# Mutating a minibinder against a head-tail connector protein

The target was the head-tail connector protein of *Niameybacter massiliensis*.

Target sequence: MKEVKTVEDHEAEIKAYLKEHLKVEDDEDDHIITLQMKAGFAYLKNAGVKVESVKRDADNYELYKLAVFMIVGSWYENRSTVITGTISKELEHSLTSIIIQLKNVSAEVV

Starting binder sequence: SDEEELKEALREVAEALMRHGLGDYAQVLQLYLKYPGIEEEDIEEVAEKVVEKASREAVERFIRALARQGTENIRRMVRLLRKALAQ

Predicted complex (target, then binder):
């Protein structure tokens, strides 16, 4: 795994991961994916996840990328409908254990 | 309540975007307002689409509801919407 050296490197890696796994076919959706990704980062940060702590361990960083993918994937698949700025209860349940693990790793940085 | 007024005004402009095939802009608008820290660069285009596609009454109702909230990203959206209305 390549070293993630800057905020820009982190964002570029996760954006590439999202585009690969959402099977984005062209560049028309690039601007929406970027904004959805940044909103996903903000969602996890507000939930108590500290990316600097999480990225120290490759397995935890893969869970972080999975969490971002789950959030963004839901928003991307529903981008043609009105959303009130929340995630669904079903998505929230799927994310709960992942977020708890990432929060615990974030809290270990005393 | 101010929160319910904003939610309804947002729905009205978001639905106008949806009717014109701009569901991605409607989602971006909602995410920007919900999650502080999103970069501003792309949001001016979103404000322009809102003004272009929603009725003037809906936009003005949305601006009034936003102006009651007072956060920096919301004040920025109000400024961008007013700029777009002036064009």
């Amino acid at each position: 795994m390549k070293e993630v050296k800057t905020v820009e490197d982190h964002e570029a890696e996760i954006k590439a991961y999202l585009k690969e796994h959402l099977k984005v076919e062209d560049d028309e959706d690039d601007h929406i994916i970027t904004l959805q990704m940044k909103a996903g980062f903000a969602y996890l940060k507000n939930a108590g996840v500290k990316v600097e702590s999480v990225k120290r361990d490759a397995d935890n960083y893969e869970l972080y990328k999975l969490a971002v993918f789950m959030i963004v994937g839901s928003w991307y698949e529903n981008r043609s409908t009105v959303i009130t700025g929340t995630i669904s209860k079903e998505l929230e349940h799927s994310l709960t254990s992942i977020i708890i693990q990432l929060k615990n790793v974030s809290a270990e940085v005393v | 309540s101010d929160e319910e007024e904003l939610k309804e005004a947002l729905r009205e402009v978001a639905e106008a975007l949806m009717r014109h095939g701009l569901g991605d802009y409607a989602q971006v608008l909602q995410l920007y307002l919900k999650y502080p820290g999103i970069e501003e660069e792309d949001i001016e285009e979103v404000a322009e689409k809102v003004v272009e596609k929603a009725s003037r009454e809906a936009v003005e109702r949305f601006i009034r509801a936003l102006a009651r909230q007072g956060t920096e990203n919301i004040r920025r959206m109000v400024r961008l919407l007013r700029k777009a209305l002036a064009q």

All structures and binding outcomes described here were computed, and none was measured.

## 1. Position 15

With valine in place of the binder's Glu15, the predicted grip on the target loosened. The glutamate, in helix 1, had only grazed the target's Val82, yet the mutant could not be placed reliably on the target. So marginal a contact did not explain the loss. The starting design remained the parent, the best design so far and the basis for the next mutant.

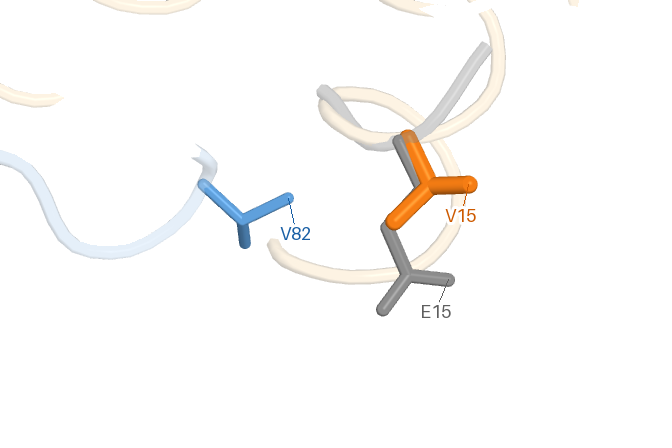
Valine (new, orange) in place of Glu15 (old, gray), near the target's Val82 (blue). In every panel, a dashed line is a polar contact in that particular model; the description keeps to bonds found in a majority of the models.

## 2. Position 27

Where alanine stood in place of Gln27, the binder's predicted affinity slipped. From helix 2, the glutamine had hydrogen-bonded to the target's Gln36 and the backbone of Trp75, while resting against Trp75 and Arg79. A methyl side chain cannot form these bonds, which probably explained why no dependable complex emerged. Gln27 was kept.

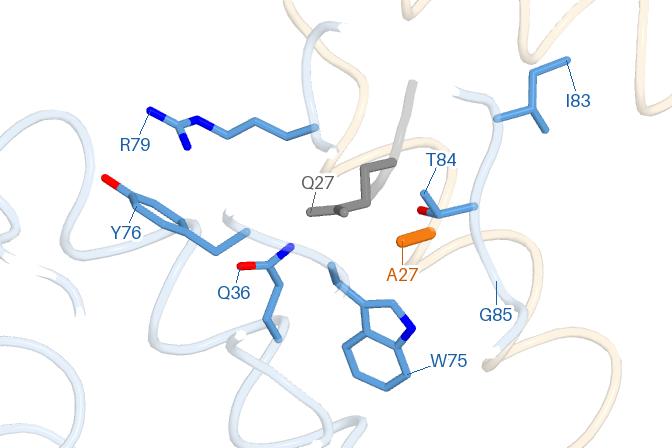
Alanine in place of Gln27, with the target's Gln36, Trp75 and Arg79 among the residues shown.

## 3. Position 30

Predicted binding was reduced with lysine in place of Gln30. This helix 2 glutamine had formed a hydrogen bond to the backbone of the target's Thr84, and the mutant's position on the target was uncertain. A longer, charged side chain may have been a poor substitute for the neutral amide. The parent was retained.

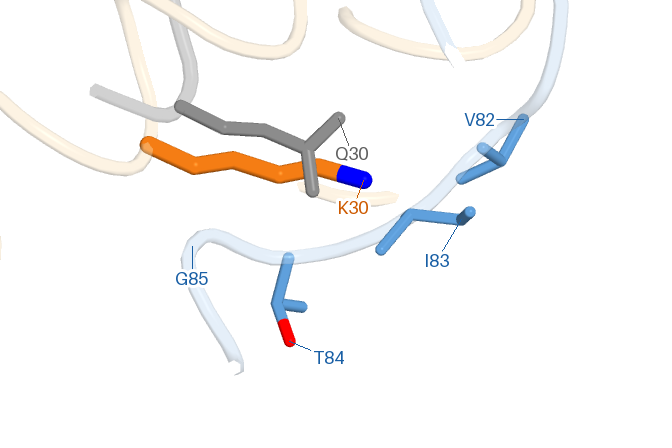
Lysine in place of Gln30, beside target residues Val82 to Gly85.

## 4. Position 15

Introduced into the binder, aspartate in place of Glu15 left the predicted affinity about the same. Both acids merely brushed the target's Val82. Taken with the valine result, this suggested that charge or polarity mattered more here than length. The mutation was not carried forward.

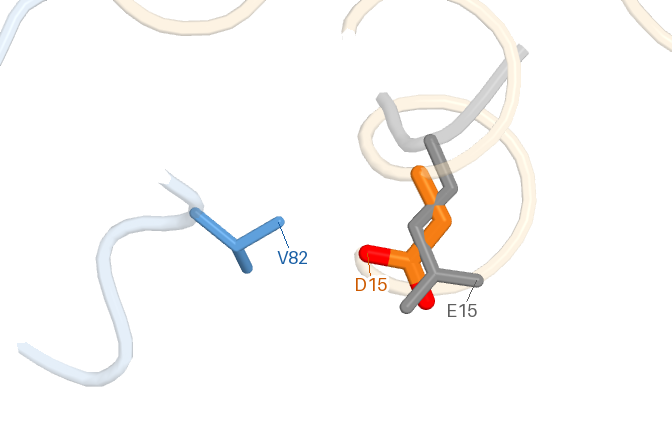
Aspartate in place of Glu15, near the target's Val82.

## 5. Positions 30 and 35

With tryptophan in place of Gln30 and arginine in place of Tyr35, the modelled grip loosened. No reliable binding arrangement was found. Gone were the amide that had bonded to the target's Thr84 backbone and the ring, in the loop after helix 2, that had lain against the target's Ala42, Tyr43 and Trp75. Either loss could have been responsible, and both mutations were discarded.

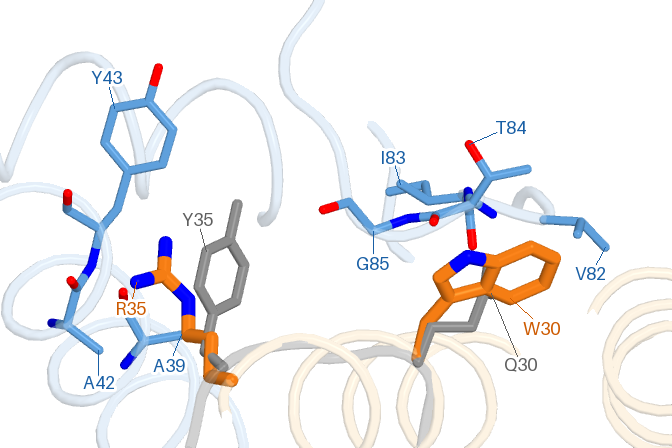
Tryptophan in place of Gln30 and arginine in place of Tyr35, laid onto the parent's pose near the target's Ala42, Tyr43 and Thr84.

## 6. Position 32

Where phenylalanine stood in place of Tyr32, the computed affinity climbed. The tyrosine, in helix 2, had made no lasting contact, whereas phenylalanine settled against the target's Leu35 and Ala39. Removing the hydroxyl presumably suited this nonpolar patch, since burying an unpaired polar group is costly. Although the binder's Met18 lost contact with the target's Ser80 and Thr81, and its Ile38 with Ala39, this mutant became the parent.

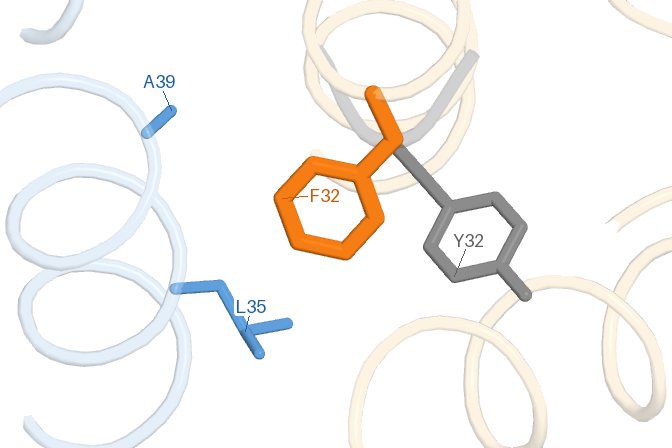
Phenylalanine in place of Tyr32, with the target's Leu35 and Ala39.

## 7. Position 28

Predicted binding improved with leucine in place of Val28, in helix 2. Valine had touched the target's Ile32 and Leu35; leucine met Leu35 and Gln36, while the binder's Phe32 lost contact with Ala39. The longer hydrocarbon probably fitted the surface of the target helix more closely, and leucine also favors helices more than valine does. Leu28 was carried forward.

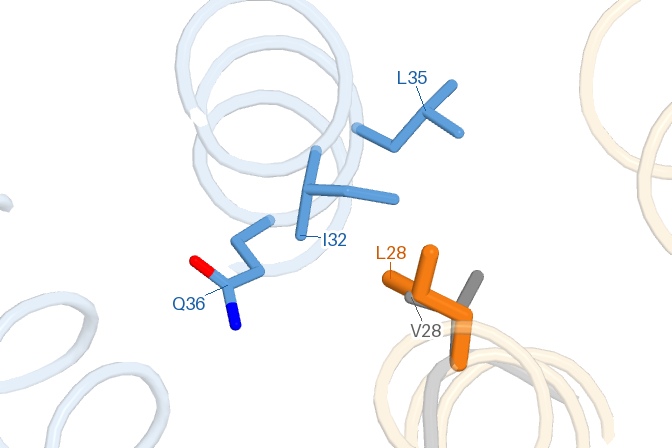
Leucine in place of Val28, with the target's Ile32, Leu35 and Gln36.

## 8. Position 22

Arginine in place of Leu22 gave an improved predicted affinity. The leucine, in the loop before helix 2, had no persistent partner on the target, but arginine formed a salt bridge with the target's Glu28. The new charge pair apparently outweighed a lost contact between the binder's Asp24 side chain and the target's Arg79. This mutant became the parent.

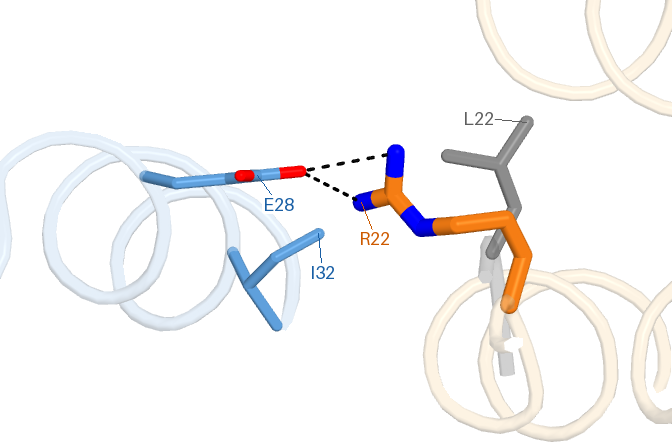
Arginine in place of Leu22, with the target's Glu28 and Ile32.

## 9. Position 28

With arginine in place of Leu28, the predicted grip loosened sharply. Leucine had nestled against the target's Leu35 and Gln36, and the mutant had no well-defined position on the target. A site that accepted valine and preferred leucine probably could not accommodate a long, charged group. Leu28 was kept.

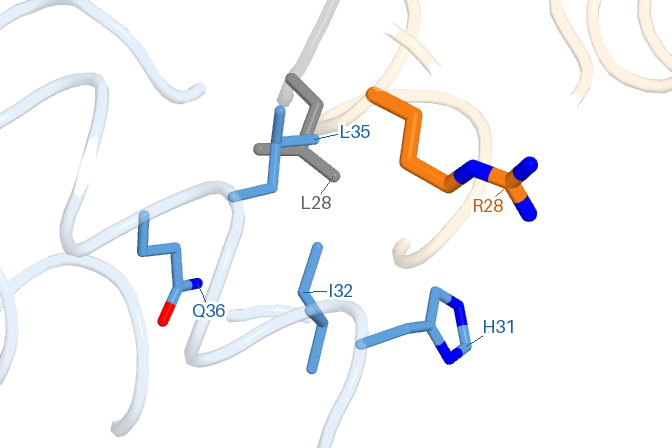
Arginine in place of Leu28, near the target's His31, Ile32, Leu35 and Gln36.

## 10. Position 27

Where methionine stood in place of Gln27, the modelled affinity fell steeply. Methionine still touched the target's Trp75 and also reached Asn78, but the hydrogen bonds to Gln36 and the Trp75 backbone disappeared. As with alanine, the missing amide was the likely cause, and similar bulk did not compensate. The parent was retained.

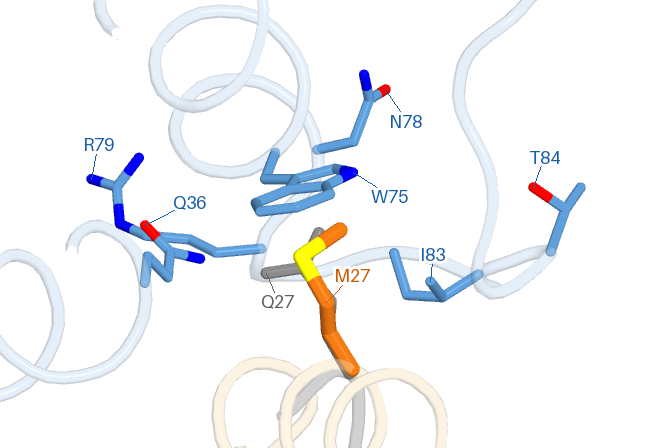
Methionine in place of Gln27, with the target's Gln36, Trp75 and Asn78 among the residues shown.

## 11. Positions 26 and 32

Predicted binding was greatly reduced with isoleucine in place of both Ala26 and Phe32. Ala26, in helix 2, had made no regular contact, and its replacement only skimmed the target's Val82. Phe32 had met the target's Leu35 and Ala39 in this parent, but isoleucine reached only Leu35. Other contacts shifted, and the binder's Glu45 lost a hydrogen bond to the target's His31. Two added β-branched residues may have unsettled the helix, though their effects could not be separated. Neither was kept.

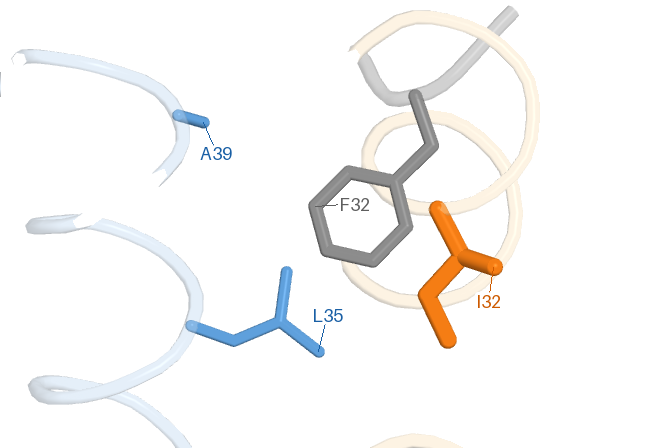
Isoleucine in place of Phe32, with the target's Leu35 and Ala39.

## 12. Position 44

Introduced into helix 3, arginine in place of Glu44 essentially conserved the predicted affinity. Neither side chain engaged the target consistently, which probably explained why even a charge reversal was tolerated. The parent stayed as it was.

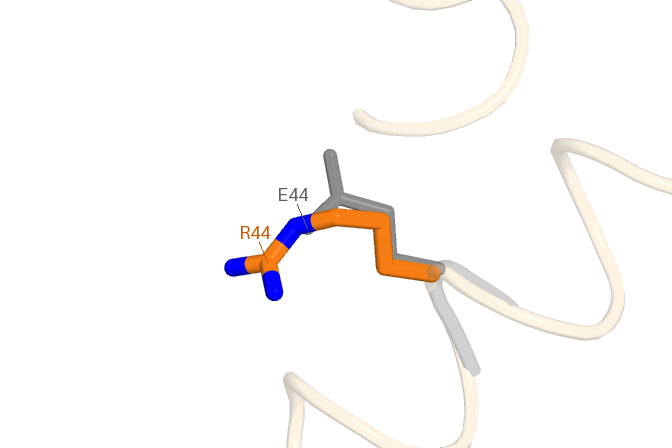
Arginine in place of Glu44, with no target residue close enough to be drawn.

## 13. Position 27

With arginine in place of Gln27, the computed grip loosened greatly. Arginine lay against the target's Trp75 but reproduced neither of glutamine's hydrogen bonds, and a new contact between the binder's Tyr35 and the target's Asn46 did not make up the difference. The site seemed to need more than polarity: a compact amide able both to donate and to accept hydrogen bonds. Gln27 was kept.

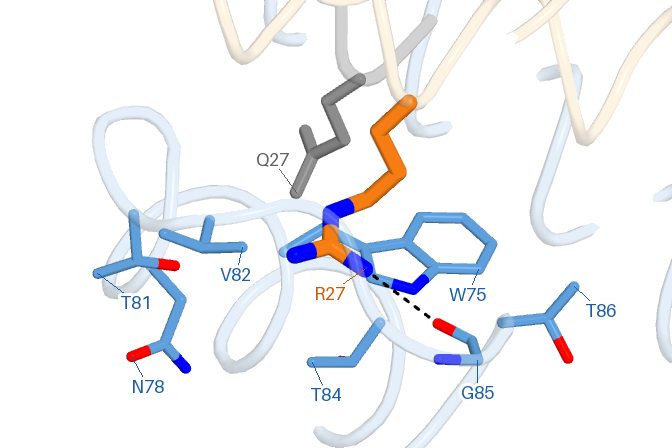
Arginine in place of Gln27, with the target's Trp75, Asn78 and Thr84 among the residues shown.

## 14. Positions 18 and 31

Where isoleucine stood in place of Met18 and valine in place of Leu31, the predicted affinity slipped. In helix 1, methionine had rested on the target's Val82, whereas isoleucine only grazed Ser80, Thr81 and Val82. In helix 2, valine kept leucine's contacts with the target's Ala39 and Trp75 and added Thr86. Among other shifts, the binder's Gln27 lost its hydrogen bonds and Phe32 left the target's Leu35. The shorter side chains may have reseated the binder, but neither could be blamed alone. Both were discarded.

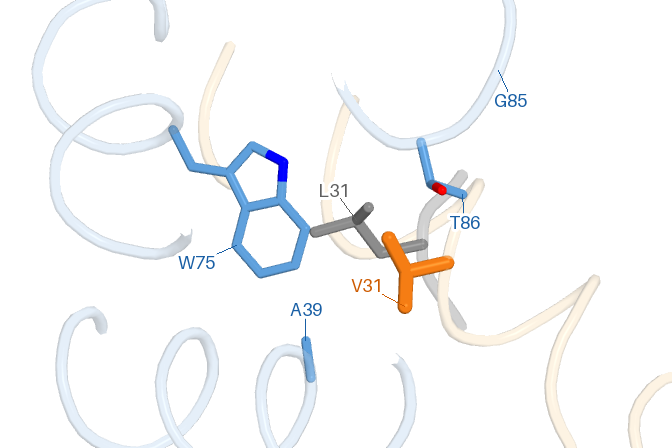
Valine in place of Leu31, with the target's Ala39, Trp75, Gly85 and Thr86.

## 15. Positions 38 and 39

Predicted binding improved with valine in place of Ile38 and proline in place of Glu39, both in the loop before helix 3. Isoleucine had touched the target's Ala39 and glutamate had scarcely reached Lys38. Both new residues lay against Lys38, while the binder's Phe32 lost contact with the target's Leu35. They may have fitted the hydrocarbon stem of the lysine, and proline may have stiffened the loop. Neither could be credited separately, and the double mutant became the parent.

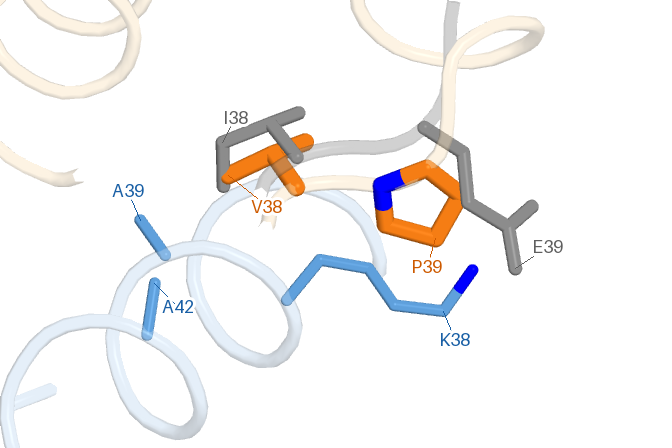
Valine in place of Ile38 and proline in place of Glu39, with the target's Lys38, Ala39 and Ala42.

## 16. Position 22

Tyrosine in place of Arg22 compromised the predicted affinity. The salt bridge to the target's Glu28 vanished, and tyrosine, like the original leucine, found no stable partner, although the binder's Asp24 side chain regained contact with the target's Arg79. Positive charge, rather than size, appeared to be what counted. Arg22 was kept.

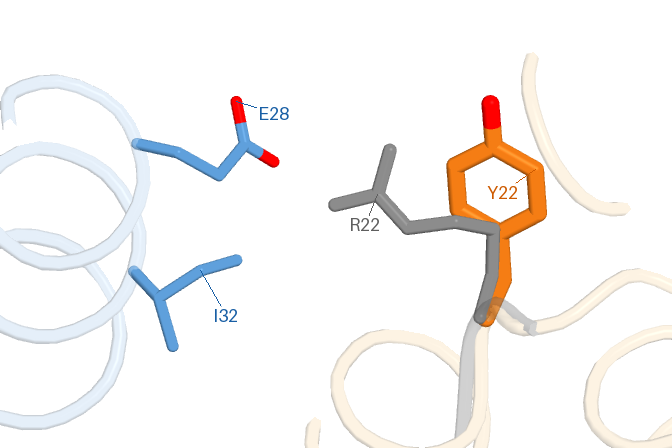
Tyrosine in place of Arg22, with the target's Glu28 and Ile32.

## 17. Positions 28 and 32

With serine in place of Leu28 and aspartate in place of Phe32, the predicted grip loosened markedly. The parent's side chains had covered the target's Leu35, Gln36 and Ala39, and the mutant yielded no trustworthy complex. Small polar groups were probably ill suited to this largely nonpolar surface, though the share of each was unknown. Both mutations were discarded.

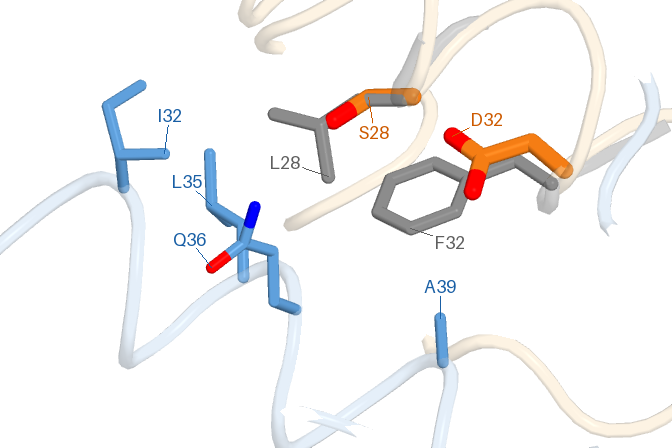
Serine in place of Leu28 and aspartate in place of Phe32, laid onto the parent's pose near the target's Ile32, Leu35, Gln36 and Ala39.

## 18. Position 11

Where glutamate stood in place of Arg11, the computed affinity was roughly preserved. Neither residue at this helix 1 position held a contact with the target, so its charge seemed to matter little. The parent was retained.

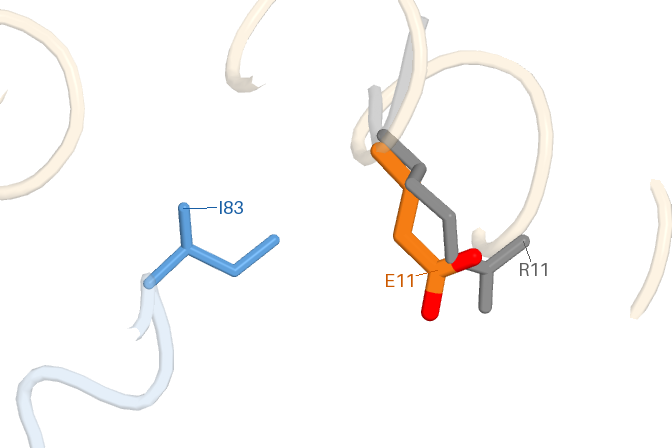
Glutamate in place of Arg11, with the target's Ile83.

## What the predictions favored

The best design was mutant 15, which carried Arg22, Leu28, Phe32, Val38 and Pro39. Its complex was modelled with confidence, and it was predicted to bind far better than the starting design.

Final binder sequence: SDEEELKEALREVAEALMRHGRGDYAQLLQLFLKYPGVPEEDIEEVAEKVVEKASREAVERFIRALARQGTENIRRMVRLLRKALAQ

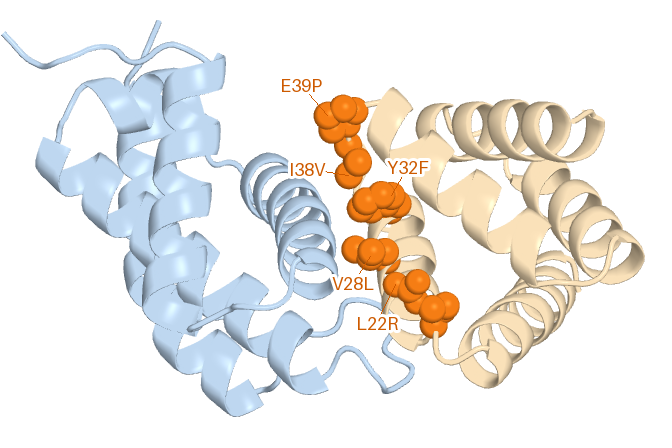
The final complex, with the target pale blue, the binder pale orange and the side chains that differ from the start as orange spheres.

The predictions favored a hydrophobic face on binder helix 2, set against the target helix bearing Ile32, Leu35, Gln36 and Ala39. Leucine was preferred to valine at binder position 28, and phenylalanine to tyrosine at 32. The binder's Leu31 and Tyr35 extended this face to the target's Trp75, and its Met18 covered Val82, although these three were never mutated singly.

Among polar contacts, the predictions favored glutamine at binder position 27, bonded to the target's Gln36 and Trp75 backbone, and glutamine at 30, bonded to the target's loop backbone (at Ile83 in the final design). At the edges, they favored arginine at 22 opposite the target's Glu28, and the Val38 and Pro39 pair against the target's Lys38.

The changes to avoid, by these predictions, were replacing the amide at binder position 27, placing lysine at 30 or valine at 15, removing the positive charge at 22, and introducing charged or small polar residues into the hydrophobic face. Charge reversals at the noncontacting positions 11 and 44 made little predicted difference.